Mutating a minibinder against a TrkA family potassium uptake protein

The site on this TrkA family potassium uptake protein, from a Dehalococcoidia bacterium, poses a problem of mixed chemistry. Its largely helical surface sets the nonpolar Ile95, Leu96, Leu119, Met122 and Leu126 among the polar Gln99 and His103 and the acidic Asp93, Glu104 and Glu125. A binder must cover the greasy side chains without stranding polar groups that give up their water. All structures and binding outcomes here come from prediction, and none has been measured.

Target sequence: MVLTDRPILGPKHILIVGSGELGATTAKALVDQGNTVHVLDRTPGAFDRLPSGAVEEQRIIPVVGDGTSHDDLVRAGIREVDVFMSTMRNDSDNILSAQVAKHEFNVDVVVCRVDDPDLQSMYEELGLITIGATSLLVEVAVQTATA

Starting binder, 88 residues: MTKIERRVRRFAAQMSDDALVDRLFDAFVRLIRPYGRLSRRIRRLRPRMTRDQRRQMIALLLLAINSEPEERERYIARARALLAEVEA

Predicted structure:
């Protein structure tokens, strides 16, 4: 018997830490694909960036808390997610929360924002998936220019 | 010392926020649970560690947590050596 993707076309449960521009934009894109998204941020006002309809319909679930706090991560649902993303402004905060997600909670896919290119390279050598706005733009630009 | 060790040590050394250093320290000590005696010893000796030694420990634990078993044991051994320095 094959499992059916009932109401979610991408049936992932996702926790995003950070509701800044990157986190909120990513949450919108993921919920538009049919996923359930929890967004954790220390600052309630950061949730103003989230699409109000998705929040009202509980497709995006905002949680106030600290993404580097074990207890706050649990309260945000980290034990039940398939994907974790740390998108805070501080690279060390992102590394801390991603290490906890990967090694303590065994989340299947852990993505860590690291903006400093040297730290990003360091983290990738440790076998972790990273994103960085500058390096991504450079990669796309070079790929486009030399296609 | 390998290239990755130097980079991880630089990362740990450049952290200016002591509260974040403490949170990383506590989390990484928790993440090495299979080394129960080591984690207990690290917690016991923490108050005697200098700020530089705490950052060195963070670097070693980050490397250990993310390494294959053979390389992990090398970093664990160096963490034990650091604790011996603290006790001396």
């Amino acid at each position: 018997m094959v499992l059916t993707d009932r109401p979610i076309l991408g049936p992932k449960h996702i926790l995003i830490v950070g509701s800044g521009e990157l986190g909120a934009t990513t949450a919108k894109a993921l919920v538009d694909q049919g996923n359930t998204v929890h967004v954790l941020d220390r600052t309630p006002g950061a949730f103003d960036r989230l699409p109000s309809g998705a929040v009202e319909e509980q497709r995006i679930i905002p949680v106030v808390g600290d993404g580097t706090s074990h207890d706050d991560l649990v309260r945000a649902g980290i034990r039940e997610v398939d994907v974790f993303m740390s998108t805070m402004r501080n690279d060390s905060d992102n590394i801390l929360s991603a290490q906890v997600a990967k090694h303590e909670f065994n989340v299947d896919v852990v993505v860590c924002r690291v903006d400093d290119p040297d730290l990003q390279s360091m983290y990738e050598e440790l076998g972790l998936i990273t994103i960085g706005a500058t390096s991504l733009l450079v990669e796309v630009a070079v790929q486009t220019a030399t296609a | 010392m390998t290239k990755i060790e130097r980079r991880v040590r630089r990362f740990a050394a450049q952290m200016s926020d002591d509260a974040l250093v403490d949170r990383l320290f506590d989390a990484f000590v928790r993440l090495i649970r299979p080394y129960g005696r080591l984690s207990r010893r690290i917690r016991r000796l923490r108050p005697r560690m200098t700020r530089d030694q705490r950052r060195q420990m963070i670097a070693l634990l980050l490397l250990a947590i993310n390494s294959e078993p053979e390389e992990r044991e090398r970093y664990i051994a160096r963490a034990r050596a650091l604790l011996a320095e603290v006790e001396a």

Each candidate is made from, and compared with, the current lead, initially the starting binder. Mutated residues always belong to the binder, and the partners they touch belong to the target.

The first candidate changes arginine 23 to aspartate and phenylalanine 28 to serine, both in helix 2. Arg23 hydrogen bonds to Thr68 and pairs with Asp93, though it lies near the like-charged Arg42; Phe28 rests on Gln99. The calculation disfavors the pair and finds no reliable binding position. Charge reversal near Asp93 and loss of the ring are both plausible causes.

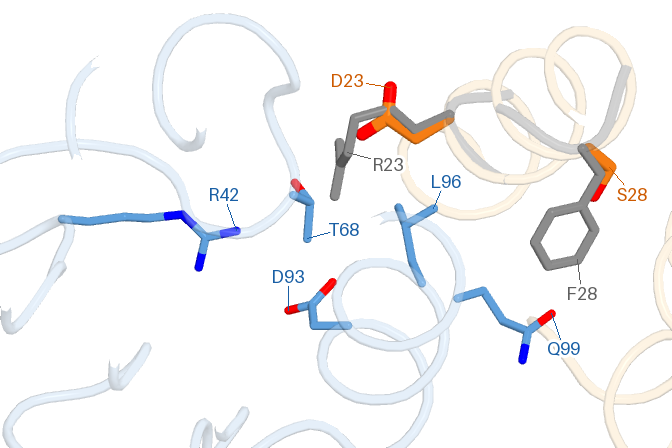
Arginine 23 to aspartate and phenylalanine 28 to serine, overlaid on the earlier pose near Thr68, Asp93 and Gln99, with old side chains gray, new ones orange and target residues blue. These views use one predicted model apiece and draw its polar contacts as dashes; the text counts only contacts that most of the models share.

Next, arginine 23 to lysine accompanies arginine 30 to valine, replacing the partners of Asp93 and Glu104 respectively. The modelled interface deteriorates, and the binder's placement is uncertain. Valine cannot form a salt bridge, and lysine offers fewer hydrogen bond donors than arginine, so either may be responsible.

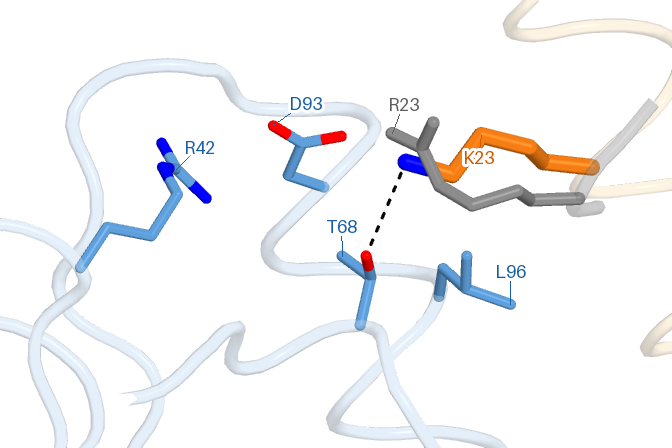
Arginine 23 to lysine, with the target's Arg42, Thr68 and Asp93.

Leucine 20 to glutamine and isoleucine 65 to tyrosine alter residues that touch Ser92 and His103, respectively. This candidate is strongly disfavored, with no dependable docking arrangement. Added polarity at 20 or a bulky ring at 65 could explain it.

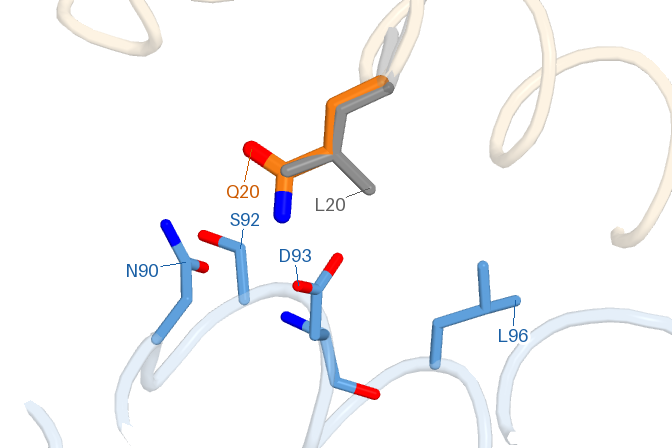
Leucine 20 to glutamine, overlaid on the earlier pose near Ser92, Asp93 and Leu96.

The next candidate combines isoleucine 4 to leucine with leucine 24 to phenylalanine. Ile4, in helix 1, contacts Met122 and Leu126, while Leu24 contacts Leu96. The modelled interface improves greatly, and this becomes the current lead. Leu4 touches Leu126, and Phe24 spans Ser92, Ile95 and Leu96, although the binder's Leu31 leaves Gln99. The ring's wider coverage of nonpolar surface is an attractive explanation, but neither mutation is tested alone.

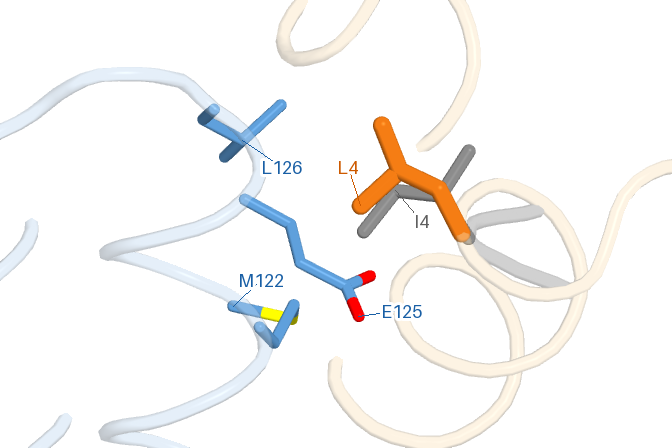
Isoleucine 4 to leucine, with the target's Met122, Glu125 and Leu126.

Isoleucine 65 to alanine shortens the helix 4 side chain lying against His103. The calculation disfavors it. Ala65 still reaches the histidine, but the binder's Leu62 loses Leu126, suggesting that a lone methyl group supports this helix less well against the target.

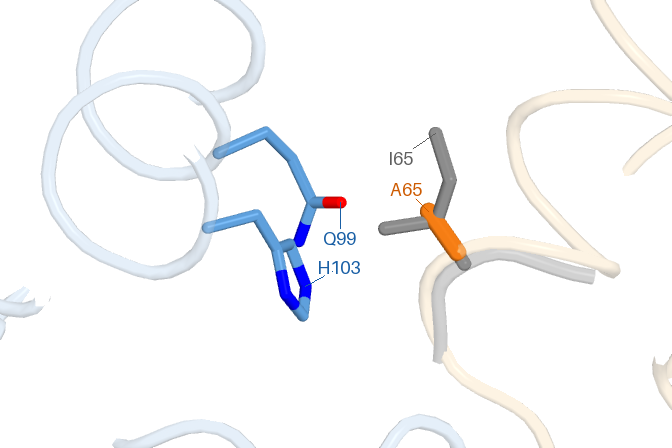
Isoleucine 65 to alanine, with the target's Gln99 and His103.

Phenylalanine 11 to leucine replaces a helix 1 ring that touches Ser92, Ile95, Leu119 and Met122. The modelled interface deteriorates sharply. Leu11 retains only Leu119 and Met122, while the binder's Arg7 loses its hydrogen bond to Ser121 and its Val8 loses Met122. The full ring probably bridges this hydrophobic patch and steadies the rest of the helix.

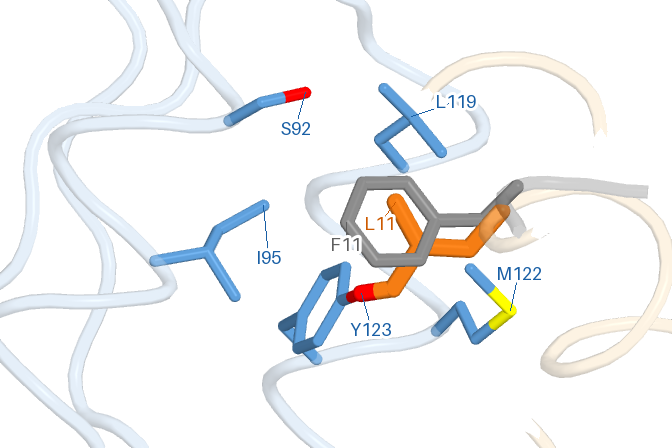
Phenylalanine 11 to leucine, with the target's Ser92, Ile95, Leu119 and Met122.

Phenylalanine 28 to tyrosine adds a hydroxyl to the ring on Gln99. The result is strongly disfavored by the calculation. Tyr28 keeps that contact and the binder's Leu62 gains Tyr123, but its Phe11 loses Ser92 and Ile95, and its Arg23 no longer bonds to Thr68. Accommodating the hydroxyl may shift the binder enough to disturb contacts elsewhere.

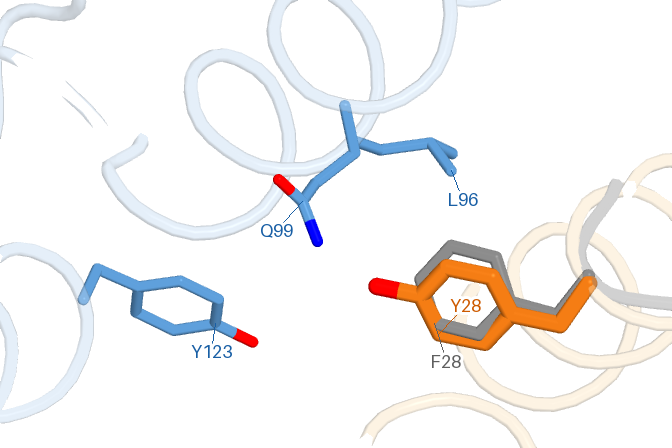
Phenylalanine 28 to tyrosine, with the target's Leu96, Gln99 and Tyr123.

Arginine 7 to lysine concerns a helix 1 residue that hydrogen bonds to Ser121, lies against it and Met122, and forms a salt bridge with Glu125. The calculation favors the mutation, which joins the current lead. Lys7 keeps the hydrogen bond, the salt bridge and the Met122 contact, and now also lies along Glu125. Its slimmer end may fit better beside the acid, though the contacts differ little.

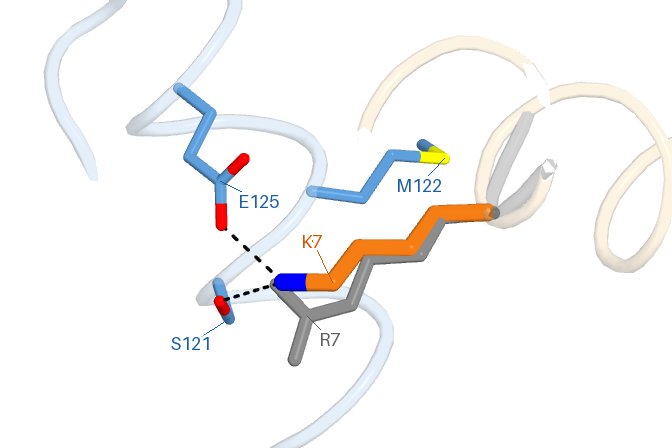
Arginine 7 to lysine, with the target's Ser121, Met122 and Glu125.

Lysine 7 to arginine is then combined with arginine 23 to tyrosine. Lys7 engages Ser121, Met122 and Glu125; in this lead, Arg23 bonds to Thr68 and pairs with Asp66. The modelled interface deteriorates severely, leaving no trustworthy placement. Since the previous lead docks with Arg7, the tyrosine is implicated, probably because it removes a positive charge from an acidic neighborhood.

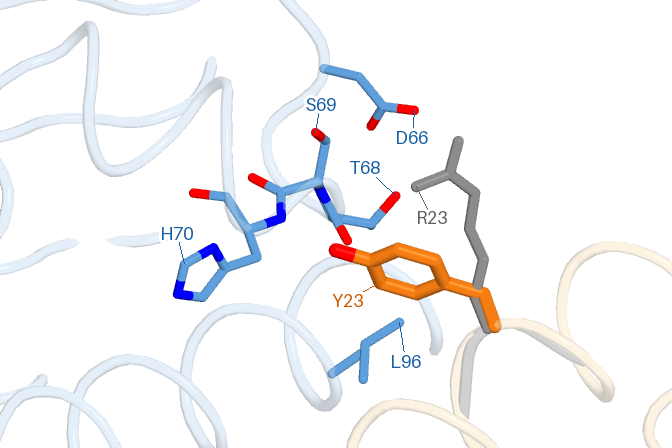
Arginine 23 to tyrosine, overlaid on the earlier pose near Asp66, Thr68 and His70.

Leucine 62 to glutamate and leucine 63 to glycine change adjacent helix 4 residues. Leu62 contacts Gln99 and Leu126, whereas Leu63 only grazes Leu126. This pair is heavily disfavored, and the prediction cannot settle on a bound arrangement. Burying a carboxylate would be costly, and glycine could also destabilize the helix.

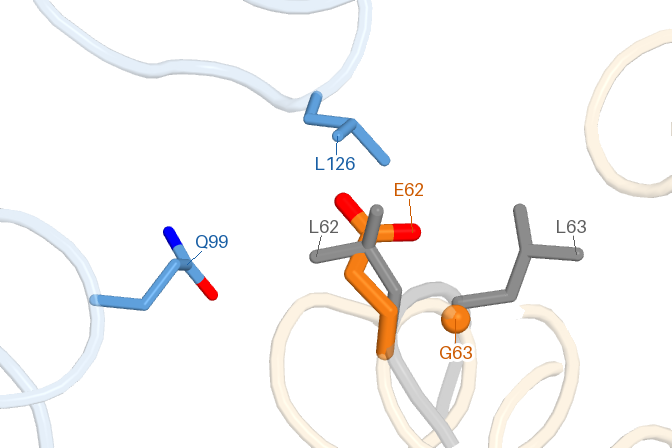
Leucine 62 to glutamate and leucine 63 to glycine, overlaid on the earlier pose near Gln99 and Leu126.

Arginine 30 to glutamate reverses the charge of a residue that lies against His70 and Glu104 and forms a salt bridge with the latter. The modelled interface deteriorates. Glu30 makes no persistent contact, and the binder's Arg23 switches from Asp66 to Asp93. Loss of the ion pair with Glu104, perhaps compounded by repulsion, is the likely cause.

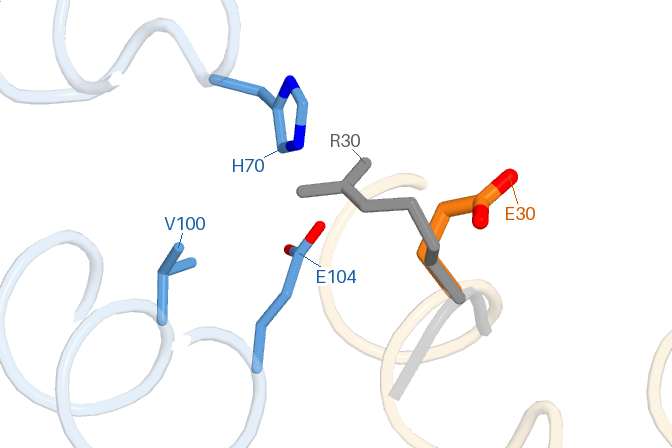
Arginine 30 to glutamate, with the target's His70, Val100 and Glu104.

Valine 8 to leucine enlarges a contact with Met122, while arginine 30 to glutamine neutralizes the partner of Glu104. The calculation strongly disfavors the combination. Leu8 reaches both Met122 and Leu126, but Gln30 merely brushes Glu104, and the binder's Leu4 loses Glu125. The missing salt bridge probably contributes, and crowding in helix 1 may add to the cost.

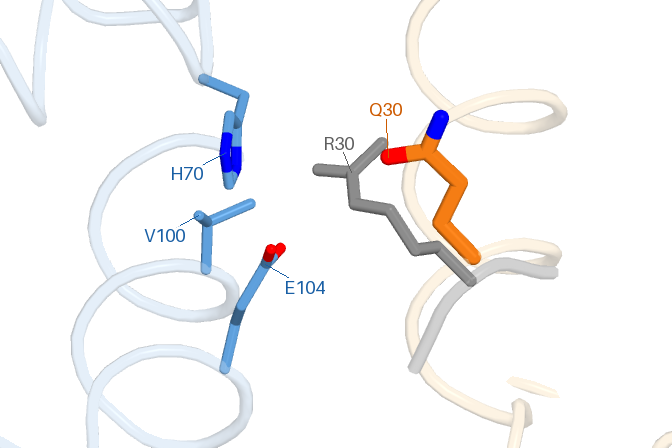
Arginine 30 to glutamine, with the target's His70, Val100 and Glu104.

Valine 8 to isoleucine and leucine 20 to phenylalanine add bulk against Met122 and Ser92, respectively. The modelled interface deteriorates markedly. Ile8 stays on Met122, Phe20 extends to Asp93 and Leu96, and the binder's Arg10 gains a salt bridge with Asp118. However, the binder's Phe24 loses Ser92 and Ile95, and its Arg23 loses Asp66. The new ring may displace its neighbors, though a cost from Ile8 cannot be excluded.

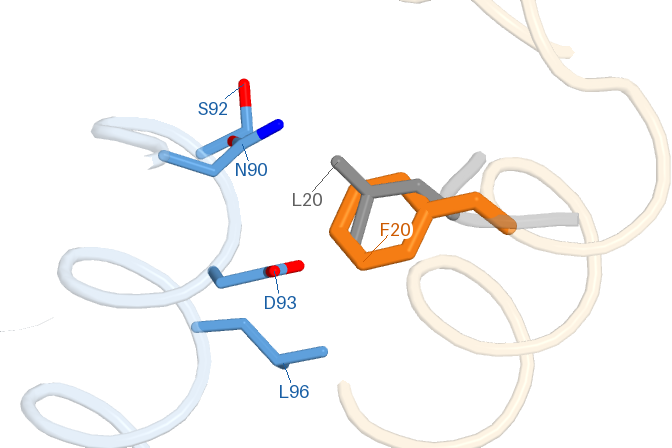
Leucine 20 to phenylalanine, with the target's Ser92, Asp93 and Leu96.

Serine 39 to glutamine is paired with isoleucine 65 to methionine. Ser39, in helix 3, has no lasting contact with the target, and Ile65 touches His103. This candidate is favored by the calculation and becomes the current lead. Gln39 also stays clear of the target, Met65 keeps His103, and the binder's Val8 gains Leu126. Flexible methionine may settle better against the histidine, but the contacts explain little and Gln39 could act indirectly.

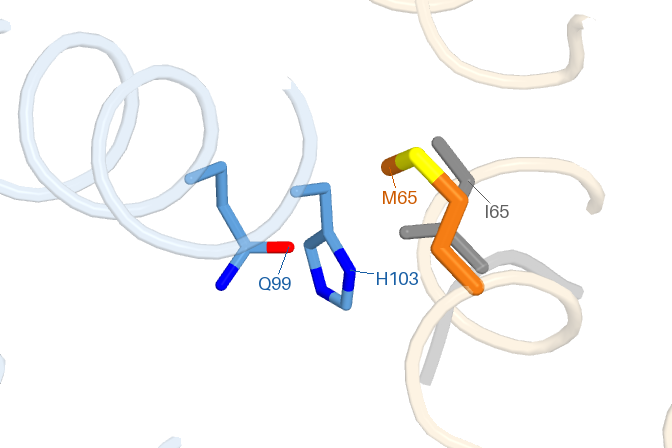
Isoleucine 65 to methionine, with the target's Gln99 and His103.

Leucine 4 to valine comes with asparagine 66 to tyrosine. Leu4 now touches Met122, Glu125 and Leu126; the binder's Asn66 hydrogen bonds to Gln99 and His103 and contacts Leu126 and Leu128. The pair is strongly disfavored. Val4 loses Met122, while Tyr66 keeps both hydrogen bonds and reaches Lys102 but leaves Leu128. Elsewhere, the binder's Leu31 gains Gln99 and Val100, its Leu62 trades Gln99 for Tyr123, and its Phe11 loses Ile95. Poorer coverage of the hydrophobic patch may outweigh the additions.

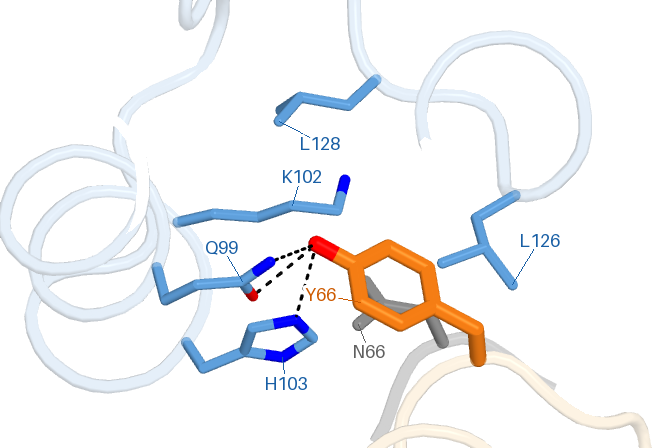
Asparagine 66 to tyrosine, with the target's Gln99, Lys102, His103, Leu126 and Leu128.

Leucine 4 to arginine and leucine 62 to valine replace two residues that share Leu126, the first also touching Met122 and Glu125, the second Gln99. The modelled interface deteriorates substantially. Arg4 contacts only Glu125, without a salt bridge, and Val62 scarcely reaches Leu126. Together they probably leave that leucine poorly covered.

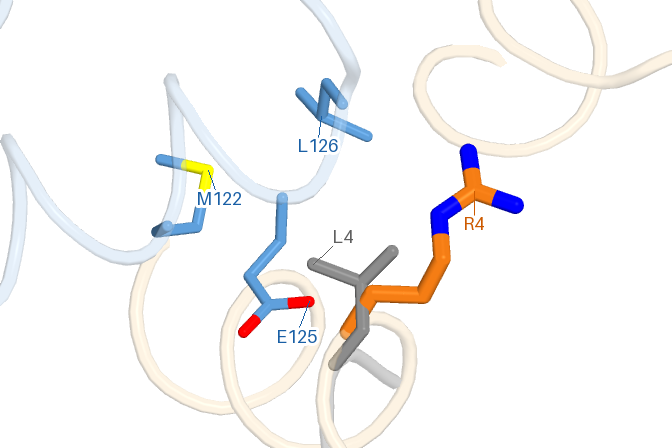
Leucine 4 to arginine, with the target's Met122, Glu125 and Leu126.

Valine 8 to phenylalanine and leucine 63 to methionine change a residue resting on Met122 and Leu126 and another at the fringe of Leu126. The calculation strongly disfavors them and yields no credible docked structure. A ring may be too large at position 8, although the methionine's effect is not separated.

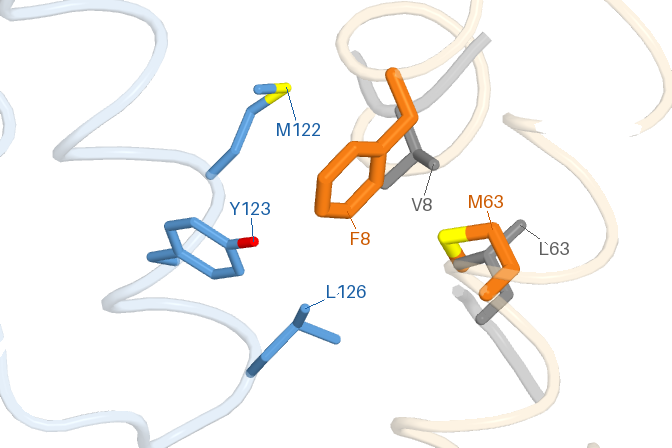
Valine 8 to phenylalanine and leucine 63 to methionine, with the target's Met122, Tyr123 and Leu126.

The best design overall carries isoleucine 4 to leucine, arginine 7 to lysine, leucine 24 to phenylalanine, serine 39 to glutamine and isoleucine 65 to methionine. It is strongly favored over the starting binder, and its interface is predicted with confidence.

Final sequence: MTKLERKVRRFAAQMSDDALVDRFFDAFVRLIRPYGRLQRRIRRLRPRMTRDQRRQMIALLLLAMNSEPEERERYIARARALLAEVEA

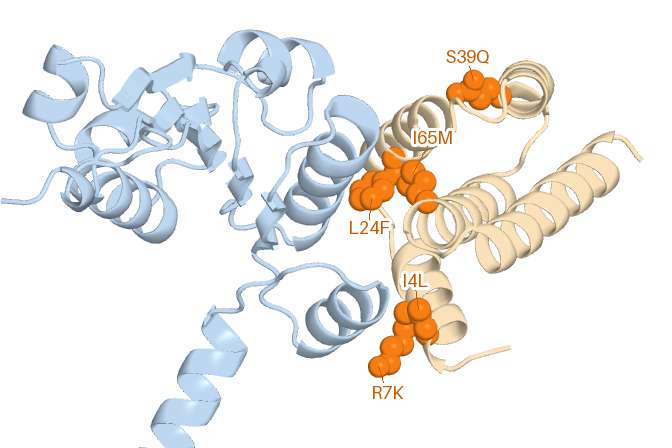
The final complex, with the target pale blue, the binder pale orange and side chains that differ from the start as orange spheres.

The predictions favor close-fitting nonpolar coverage of the target's Ile95, Leu96, Leu119, Met122 and Leu126. The binder supplies this with phenylalanines at 11 and 24, leucines at 4 and 62, and a compact valine at 8, alongside Leu20 on Ser92. The target's Gln99 and His103 are met by the binder's Phe28, Leu31, Met65 and hydrogen-bonding Asn66. The target's acids favor positive partners: lysine at 7 for Glu125, arginine at 23 for Asp93 or Asp66, and arginine at 30 for Glu104.

Single mutations argue against a smaller residue at 11, alanine at 65, a hydroxyl on the ring at 28 and an acid at 30. Paired mutations, less conclusively, argue against replacing Arg23, adding bulk at 8, 20 or 66, and shortening or charging the leucines at 4 and 62. A new contact is a poor guide to predicted binding when it comes at the expense of established ones.